Reading a Minibinder Interface, Edit by Edit

The target is an MPN domain-containing protein from Chloroflexota.

Target sequence: MLKLTLQLHDQINNYAISSYPFEGCGILLGRVENGKNIVTSIFPVPNRWEVEEERRVRFLISDKDMLRAELAAAEQDVDVIGIFHSHPDHPPIASPRDLAWAAWPGYSYLITEVWECRPGISRSWQLLEDRSGFVEEEVEIE

Starting binder sequence: GLSPVEQKLNPEEIARYRRNKERFLPHYKMLANDARELGDAETEREARDAYAELDAGRLPINEAIAKAATFYERLEAQN

Backbone model:
Amino acid sequence: MLKLTLQLHDQINNYAISSYPFEGCGILLGRVENGKNIVTSIFPVPNRWEVEEERRVRFLISDKDMLRAELAAAEQDVDVIGIFHSHPDHPPIASPRDLAWAAWPGYSYLITEVWECRPGISRSWQLLEDRSGFVEEEVEIE
Amino acid sequence: GLSPVEQKLNPEEIARYRRNKERFLPHYKMLANDARELGDAETEREARDAYAELDAGRLPINEAIAKAATFYERLEAQN
Repeated sequence: MLKLTLQLHDQINNYAISSYPFEGCGILLGRVENGKNIVTSIFPVPNRWEVEEERRVRFLISDKDMLRAELAAAEQDVDVIGIFHSHPDHPPIASPRDLAWAAWPGYSYLITEVWECRPGISRSWQLLEDRSGFVEEEVEIE
Repeated sequence: GLSPVEQKLNPEEIARYRRNKERFLPHYKMLANDARELGDAETEREARDAYAELDAGRLPINEAIAKAATFYERLEAQN
């Protein structure tokens, strides 16, 4: 289960809209409590995918930006617990490309659809322990 | 078996340690490679040593983060 406030969900949606028509991305910072991922802040980052036109269907979070997120989490006494990214003009379903770069079981992979600069539905996914695929997790907005 | 750091932790803390360790190890590899490209042999050696200590479970996460921050600041100061 992924838990976040309405304010944080709005921040994610606004970043996704500002990134349109490209995939926006960032890191979820927070705590794991009773097997639940609780978001306390977000760390938006530039989509570093090398070919600009391909950023419509691909994203890359650089190792340097991941380290910066880790340092920010430590300053807040929290952890990196997941990532978020957007799907401009396609559904918020984890793709084979998302699976290929996903590293960590237990991370939340929050995907927000954006249709013609308007936010749609967000869905969250976790990598299976054997890394064979994703399963959808519940998103609680409070 | 439990690594040296894990022997001092309860099960929830062990799970958190393992998640953080797996996520953090690539940062040391990146810092070592960046240091090598800048010709900073001392930082490269220290980052590779920290990688080995963390991988072996001998380095607590708080210490690992503090070392990485130090390496990052040194390398940024050279750019």

Binding has not been measured; every structure and outcome here is a computed prediction.

What's the binding verdict on changing the binder's Ala69 to Val and Tyr72 to Ile? Unfavorable: predicted binding is weaker, so the starting design stays. In the binder's fourth helix, Ala69 rests against target Leu71 and Tyr72 against target Leu67. The mutant cannot be placed reliably on the target, and neither edit can be blamed alone.

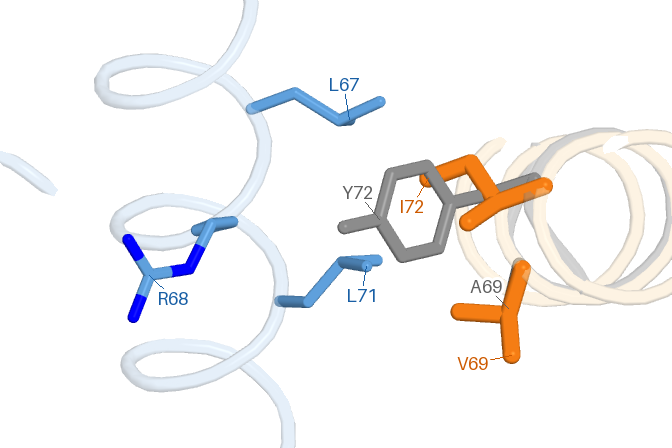
Ala69 to Val and Tyr72 to Ile are overlaid on the starting pose near target Leu67, Arg68 and Leu71, with old side chains gray, new ones orange and target residues blue. Throughout, dashed lines are the polar contacts of just the one model drawn; a bond that most other predictions lack is treated as absent in the text.

Would Pro26 to His make the binder better? Probably, yes, by a large predicted margin, and this mutant becomes the best design so far. The proline, in the binder's second helix, has no lasting contact, whereas histidine hydrogen-bonds to target Asp63. Binder His27 also gains a hydrogen bond to target Glu70. Pairing with these two acids plausibly outweighs some packing lost nearby.

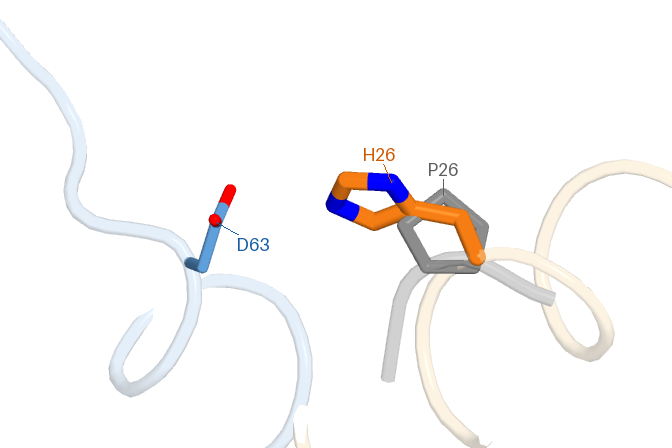
Pro26 to His is shown beside target Asp63.

What verdict would you give Phe24 to Tyr? Unfavorable; predicted binding drops sharply. The binder's phenylalanine lies against target Glu70, while tyrosine only grazes that residue and target Leu71. The sole addition is a hydroxyl, which suggests little tolerance here for extra length or polarity.

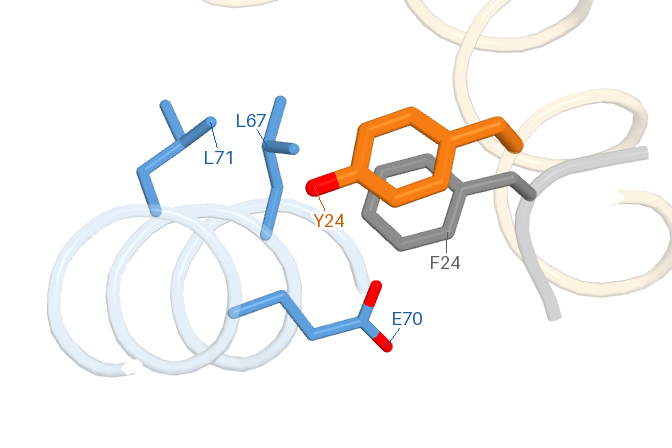
Phe24 to Tyr appears with target Leu67, Glu70 and Leu71.

Does pairing Arg19 to Leu with His26 to Asn do anything to binding at all? Yes, it is predicted to weaken it. Binder position 19 merely trades a glancing contact with target Val32 for one with target Pro105. Asparagine loses the histidine's hydrogen bond to target Asp63, a plausible cause, though the two edits are not separated.

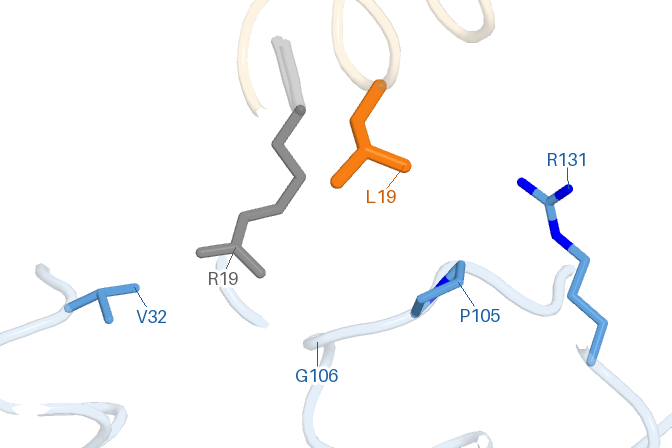
Arg19 to Leu is drawn among target Val32, Pro105, Gly106 and Arg131.

Does Glu22 to Ile raise, lower or preserve binding? It preserves it in the prediction, and the edit is not kept. Both side chains reach from the binder's second helix to target Trp104, but only glutamate forms a salt bridge with target Arg131. That charge pair seems dispensable.

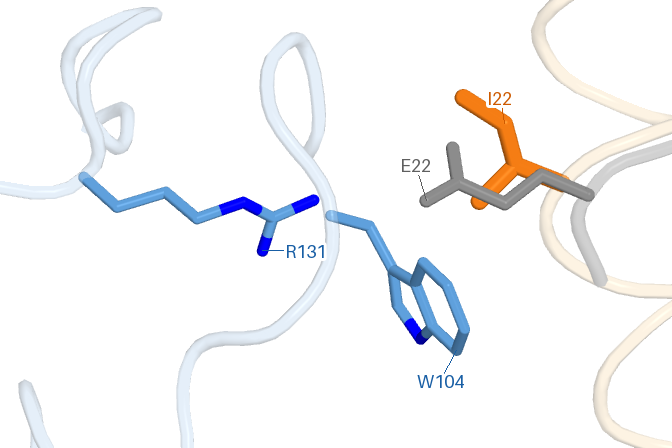
Glu22 to Ile is shown with target Trp104 and Arg131.

What's the binding verdict on Arg23 to Val? Unfavorable: weaker modelled binding. The binder's long arginine forms a salt bridge with target Glu70, hydrogen-bonds to target Tyr107 and leans on target Trp104. Valine still touches target Glu70 and Trp104 but can make neither polar link, and binder His27 loses its own hold on target Glu70.

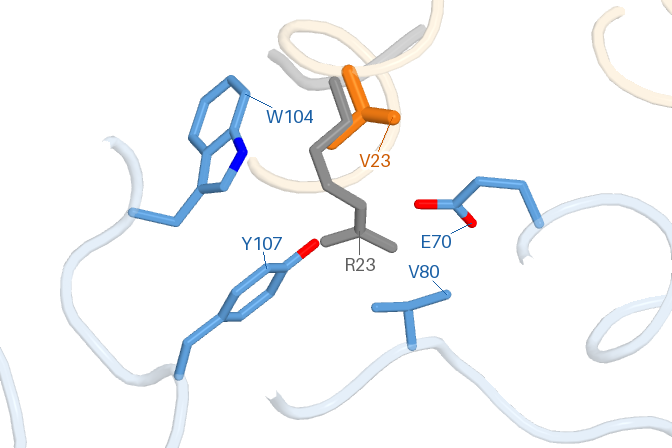
Arg23 to Val appears among target Glu70, Val80, Trp104 and Tyr107.

Would Arg16 to Lys make the binder better? Probably not; the prediction looks worse. Lysine keeps the salt bridge from the binder's second helix to target Asp79 but loses the packing against it, which arginine's broad, flat tip may supply better. The hydrogen bond between binder His27 and target Glu70 also disappears.

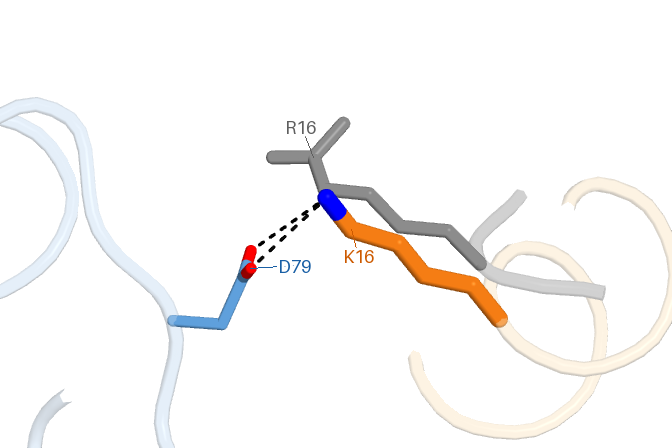
Arg16 to Lys is drawn beside target Asp79.

What verdict would you give Phe24 to Arg? Unfavorable; expected binding falls steeply. A flexible, charged chain replaces the ring that rests on target Glu70. Although opposite charges might seem a good match, no dependable bound arrangement emerges, so there are no new contacts to interpret.

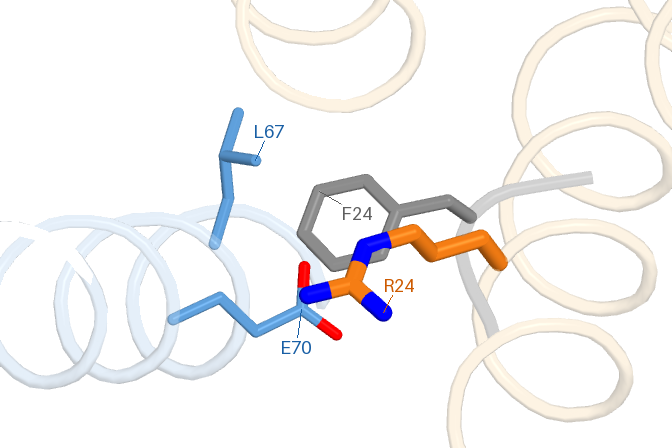
Phe24 to Arg is shown near target Leu67 and Glu70.

Do Asn20 to Tyr and Arg23 to Trp together do anything to binding? Yes, they greatly weaken it in the prediction. Binder Asn20 only brushes target Asp79, while binder Arg23 engages target Glu70, Trp104 and Tyr107. Two bulky rings may crowd this face of the helix, but the mutant's placement is too uncertain to tell.

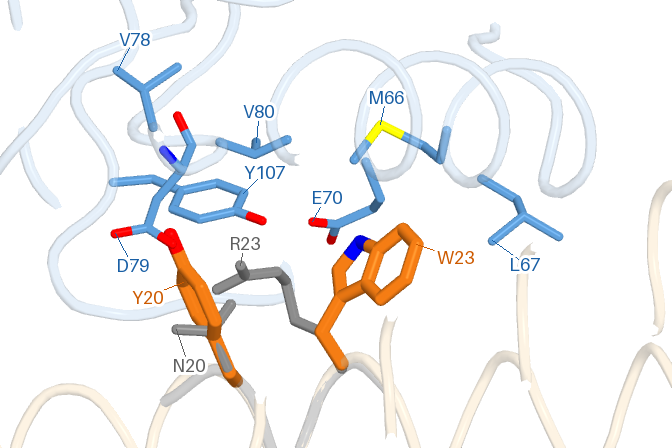
Asn20 to Tyr and Arg23 to Trp are overlaid on the earlier pose near target Glu70, Asp79, Val80 and Tyr107.

Does Glu22 to Pro raise, lower or preserve binding? It raises predicted binding, and Pro22 joins His26 in the best design so far. Proline keeps the contact with target Trp104 and gives up the salt bridge to target Arg131. Isoleucine does the same without benefit, so contacts alone do not explain the gain; proline's rigid ring may suit the local shape.

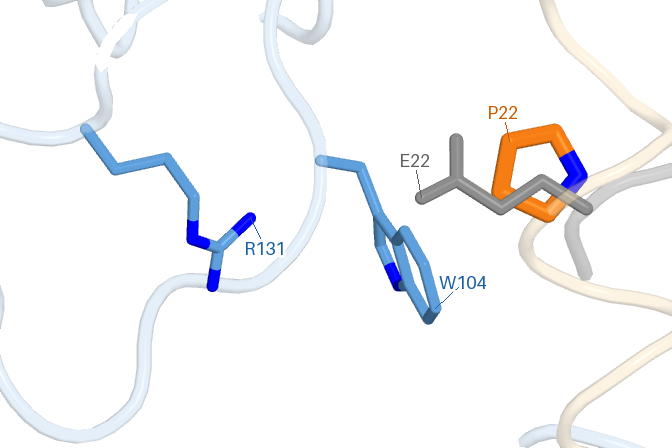
Edit Glu22 to Pro appears with target Trp104 and Arg131.

What's the binding verdict on Arg23 to Tyr? Unfavorable: much weaker computed binding. Arginine's links to target Glu70, Trp104 and Tyr107 give way to a complex with no trustworthy arrangement. As with the tryptophan mutant, a large, stiff ring may be hard to accommodate.

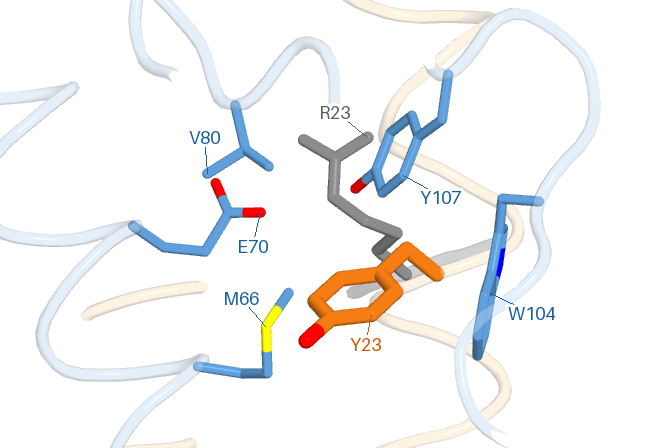
Arg23 to Tyr is drawn among target Met66, Glu70, Val80, Trp104 and Tyr107.

Would Tyr72 to Ile alone make the binder better? Probably not; predicted binding looks worse. The binder's tyrosine spans target Leu67 and Leu71, whereas isoleucine touches target Lys64 and Leu67. Binder Glu76 also switches its salt bridge from target Lys64 to target Arg68. The broad ring probably covers the leucine pair better.

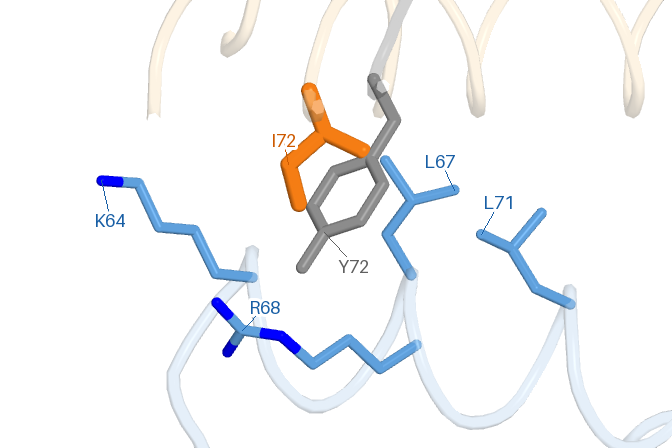
Tyr72 to Ile is shown with target Lys64, Leu67, Arg68 and Leu71.

What verdict would you give Arg16 to Lys combined with His27 to Arg? Unfavorable; modelled binding goes far down. Lysine holds on to target Asp79, and the new arginine forms salt bridges with target Asp63 and Glu70. However, the histidine's packing against target Met66 is gone, binder His26 loses its bond to target Asp63, and binder Leu31 leaves target Leu67. New charge pairs apparently do not repay these losses.

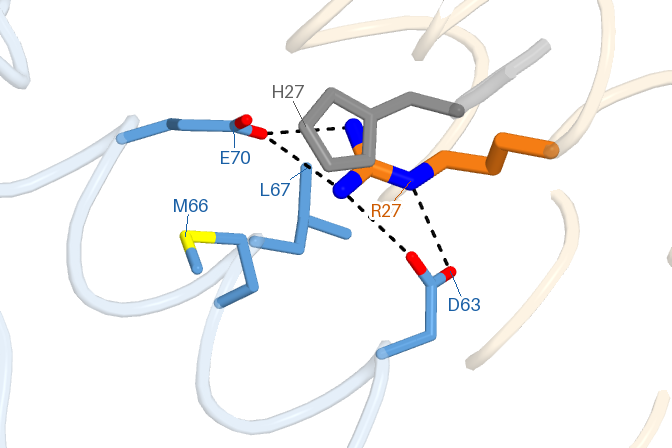
His27 to Arg appears among target Asp63, Met66, Leu67 and Glu70.

Does Arg23 to His do anything to binding at all? Not really; the prediction is neutral, and arginine stays. The compact ring still contacts target Trp104 and hydrogen-bonds to target Tyr107, while binder Met30 picks up target Leu67. The missing salt bridge to target Glu70 therefore seems inessential.

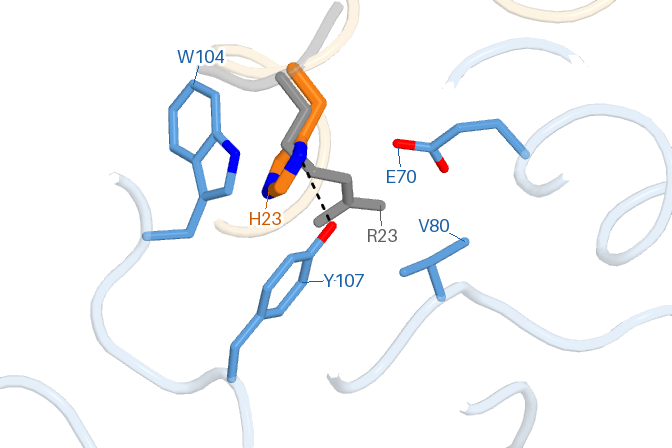
Arg23 to His is drawn with target Glu70, Val80, Trp104 and Tyr107.

Do Ala68 to Met and Glu76 to Arg raise, lower or preserve binding? They preserve computed binding, and neither is kept. In the binder's fourth helix, methionine settles against target Leu67, which alanine hardly reaches, while the charge reversal removes the salt bridge to target Lys64. The effects may cancel, or both may be small.

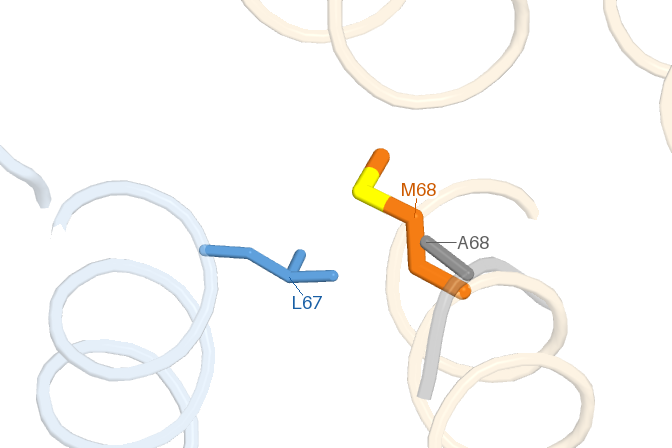
Ala68 to Met is shown beside target Leu67.

What's the binding verdict on Phe24 to Arg with His27 to Thr? Unfavorable: weaker predicted binding. Here arginine does pair with target Glu70, but the short threonine only skims the surface where histidine meets target Met66, Leu67 and Glu70. Binder Arg23 also lets go of target Tyr107. Again, a salt bridge seems a poor substitute for close-fitting rings.

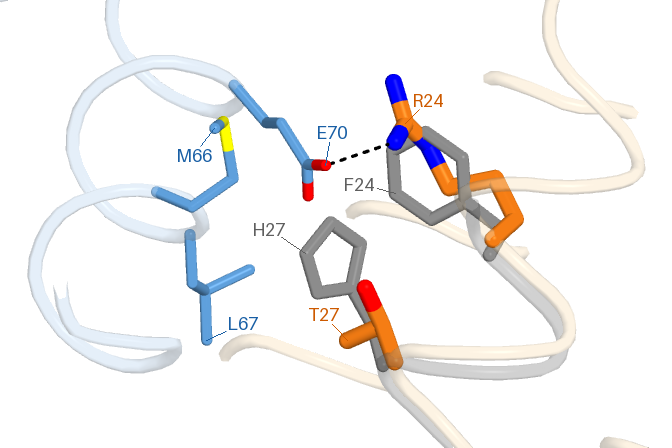
Phe24 to Arg and His27 to Thr appear with target Met66, Leu67 and Glu70.

Would Arg23 to Val together with Ala69 to Gly make the binder better? Probably, yes; predicted binding improves, and both edits enter the best design so far. Valine retains only the contact with target Trp104, and glycine nearly loses alanine's contact with target Leu71. Yet binder Arg19 now hydrogen-bonds to target Asn37 and the backbone of target Ile81 and Gly106. Smaller side chains may let the binder settle differently. The earlier, unfavorable valine mutant lacks both Pro22 and Gly69, so context seems to matter and neither edit earns the credit alone.

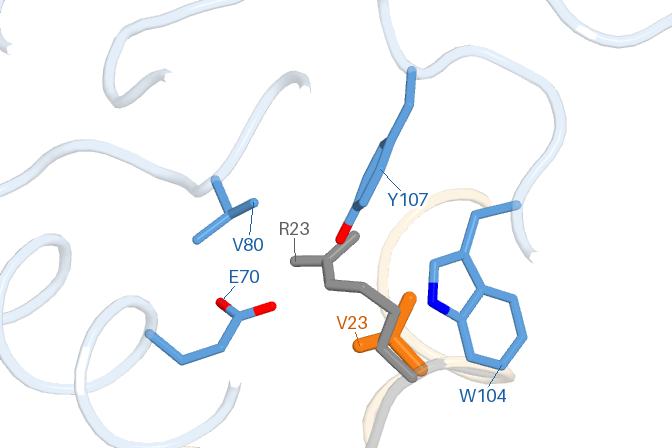
Arg23 to Val is drawn near target Glu70, Val80, Trp104 and Tyr107.

This mutant is the best overall and is predicted to bind far better than the start. It carries Glu22 to Pro, Arg23 to Val, Pro26 to His and Ala69 to Gly.

Final binder sequence: GLSPVEQKLNPEEIARYRRNKPVFLHHYKMLANDARELGDAETEREARDAYAELDAGRLPINEAIAKAGTFYERLEAQN

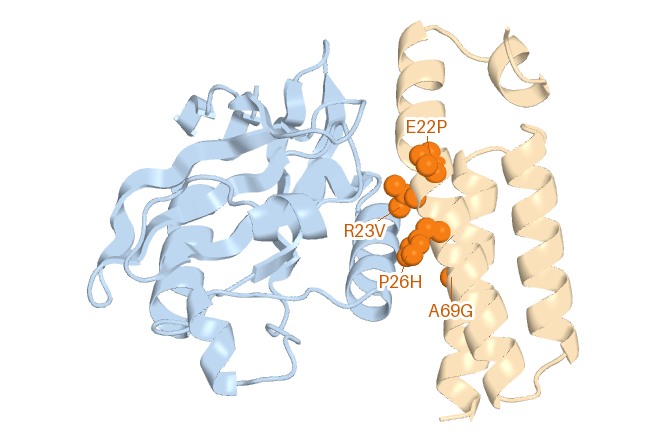
The whole final complex shows the target in pale blue, the binder in pale orange and the side chains that differ from the start as orange spheres.

The predictions favor a binder whose second helix combines polar anchors with snug packing. The anchors are Arg16 for target Asp79, His26 for target Asp63, and Arg19 where it can reach target Asn37 and nearby backbone. Compact binder residues, Pro22 and, in this setting, Val23, meet target Trp104. Rings are preferred at binder Phe24, against target Glu70, and binder His27, against target Met66 and Leu67, with binder Leu31 adding nonpolar contact. From the fourth helix, aromatic Tyr72 covers target Leu67, Arg68 and Leu71, while Glu76 offers a seemingly optional salt bridge to target Lys64.

On the binder, the predictions disfavor large aromatics at position 23, tyrosine or arginine at 24, lysine at 16 and isoleucine at 72, as well as trading well-packed rings for extra salt bridges.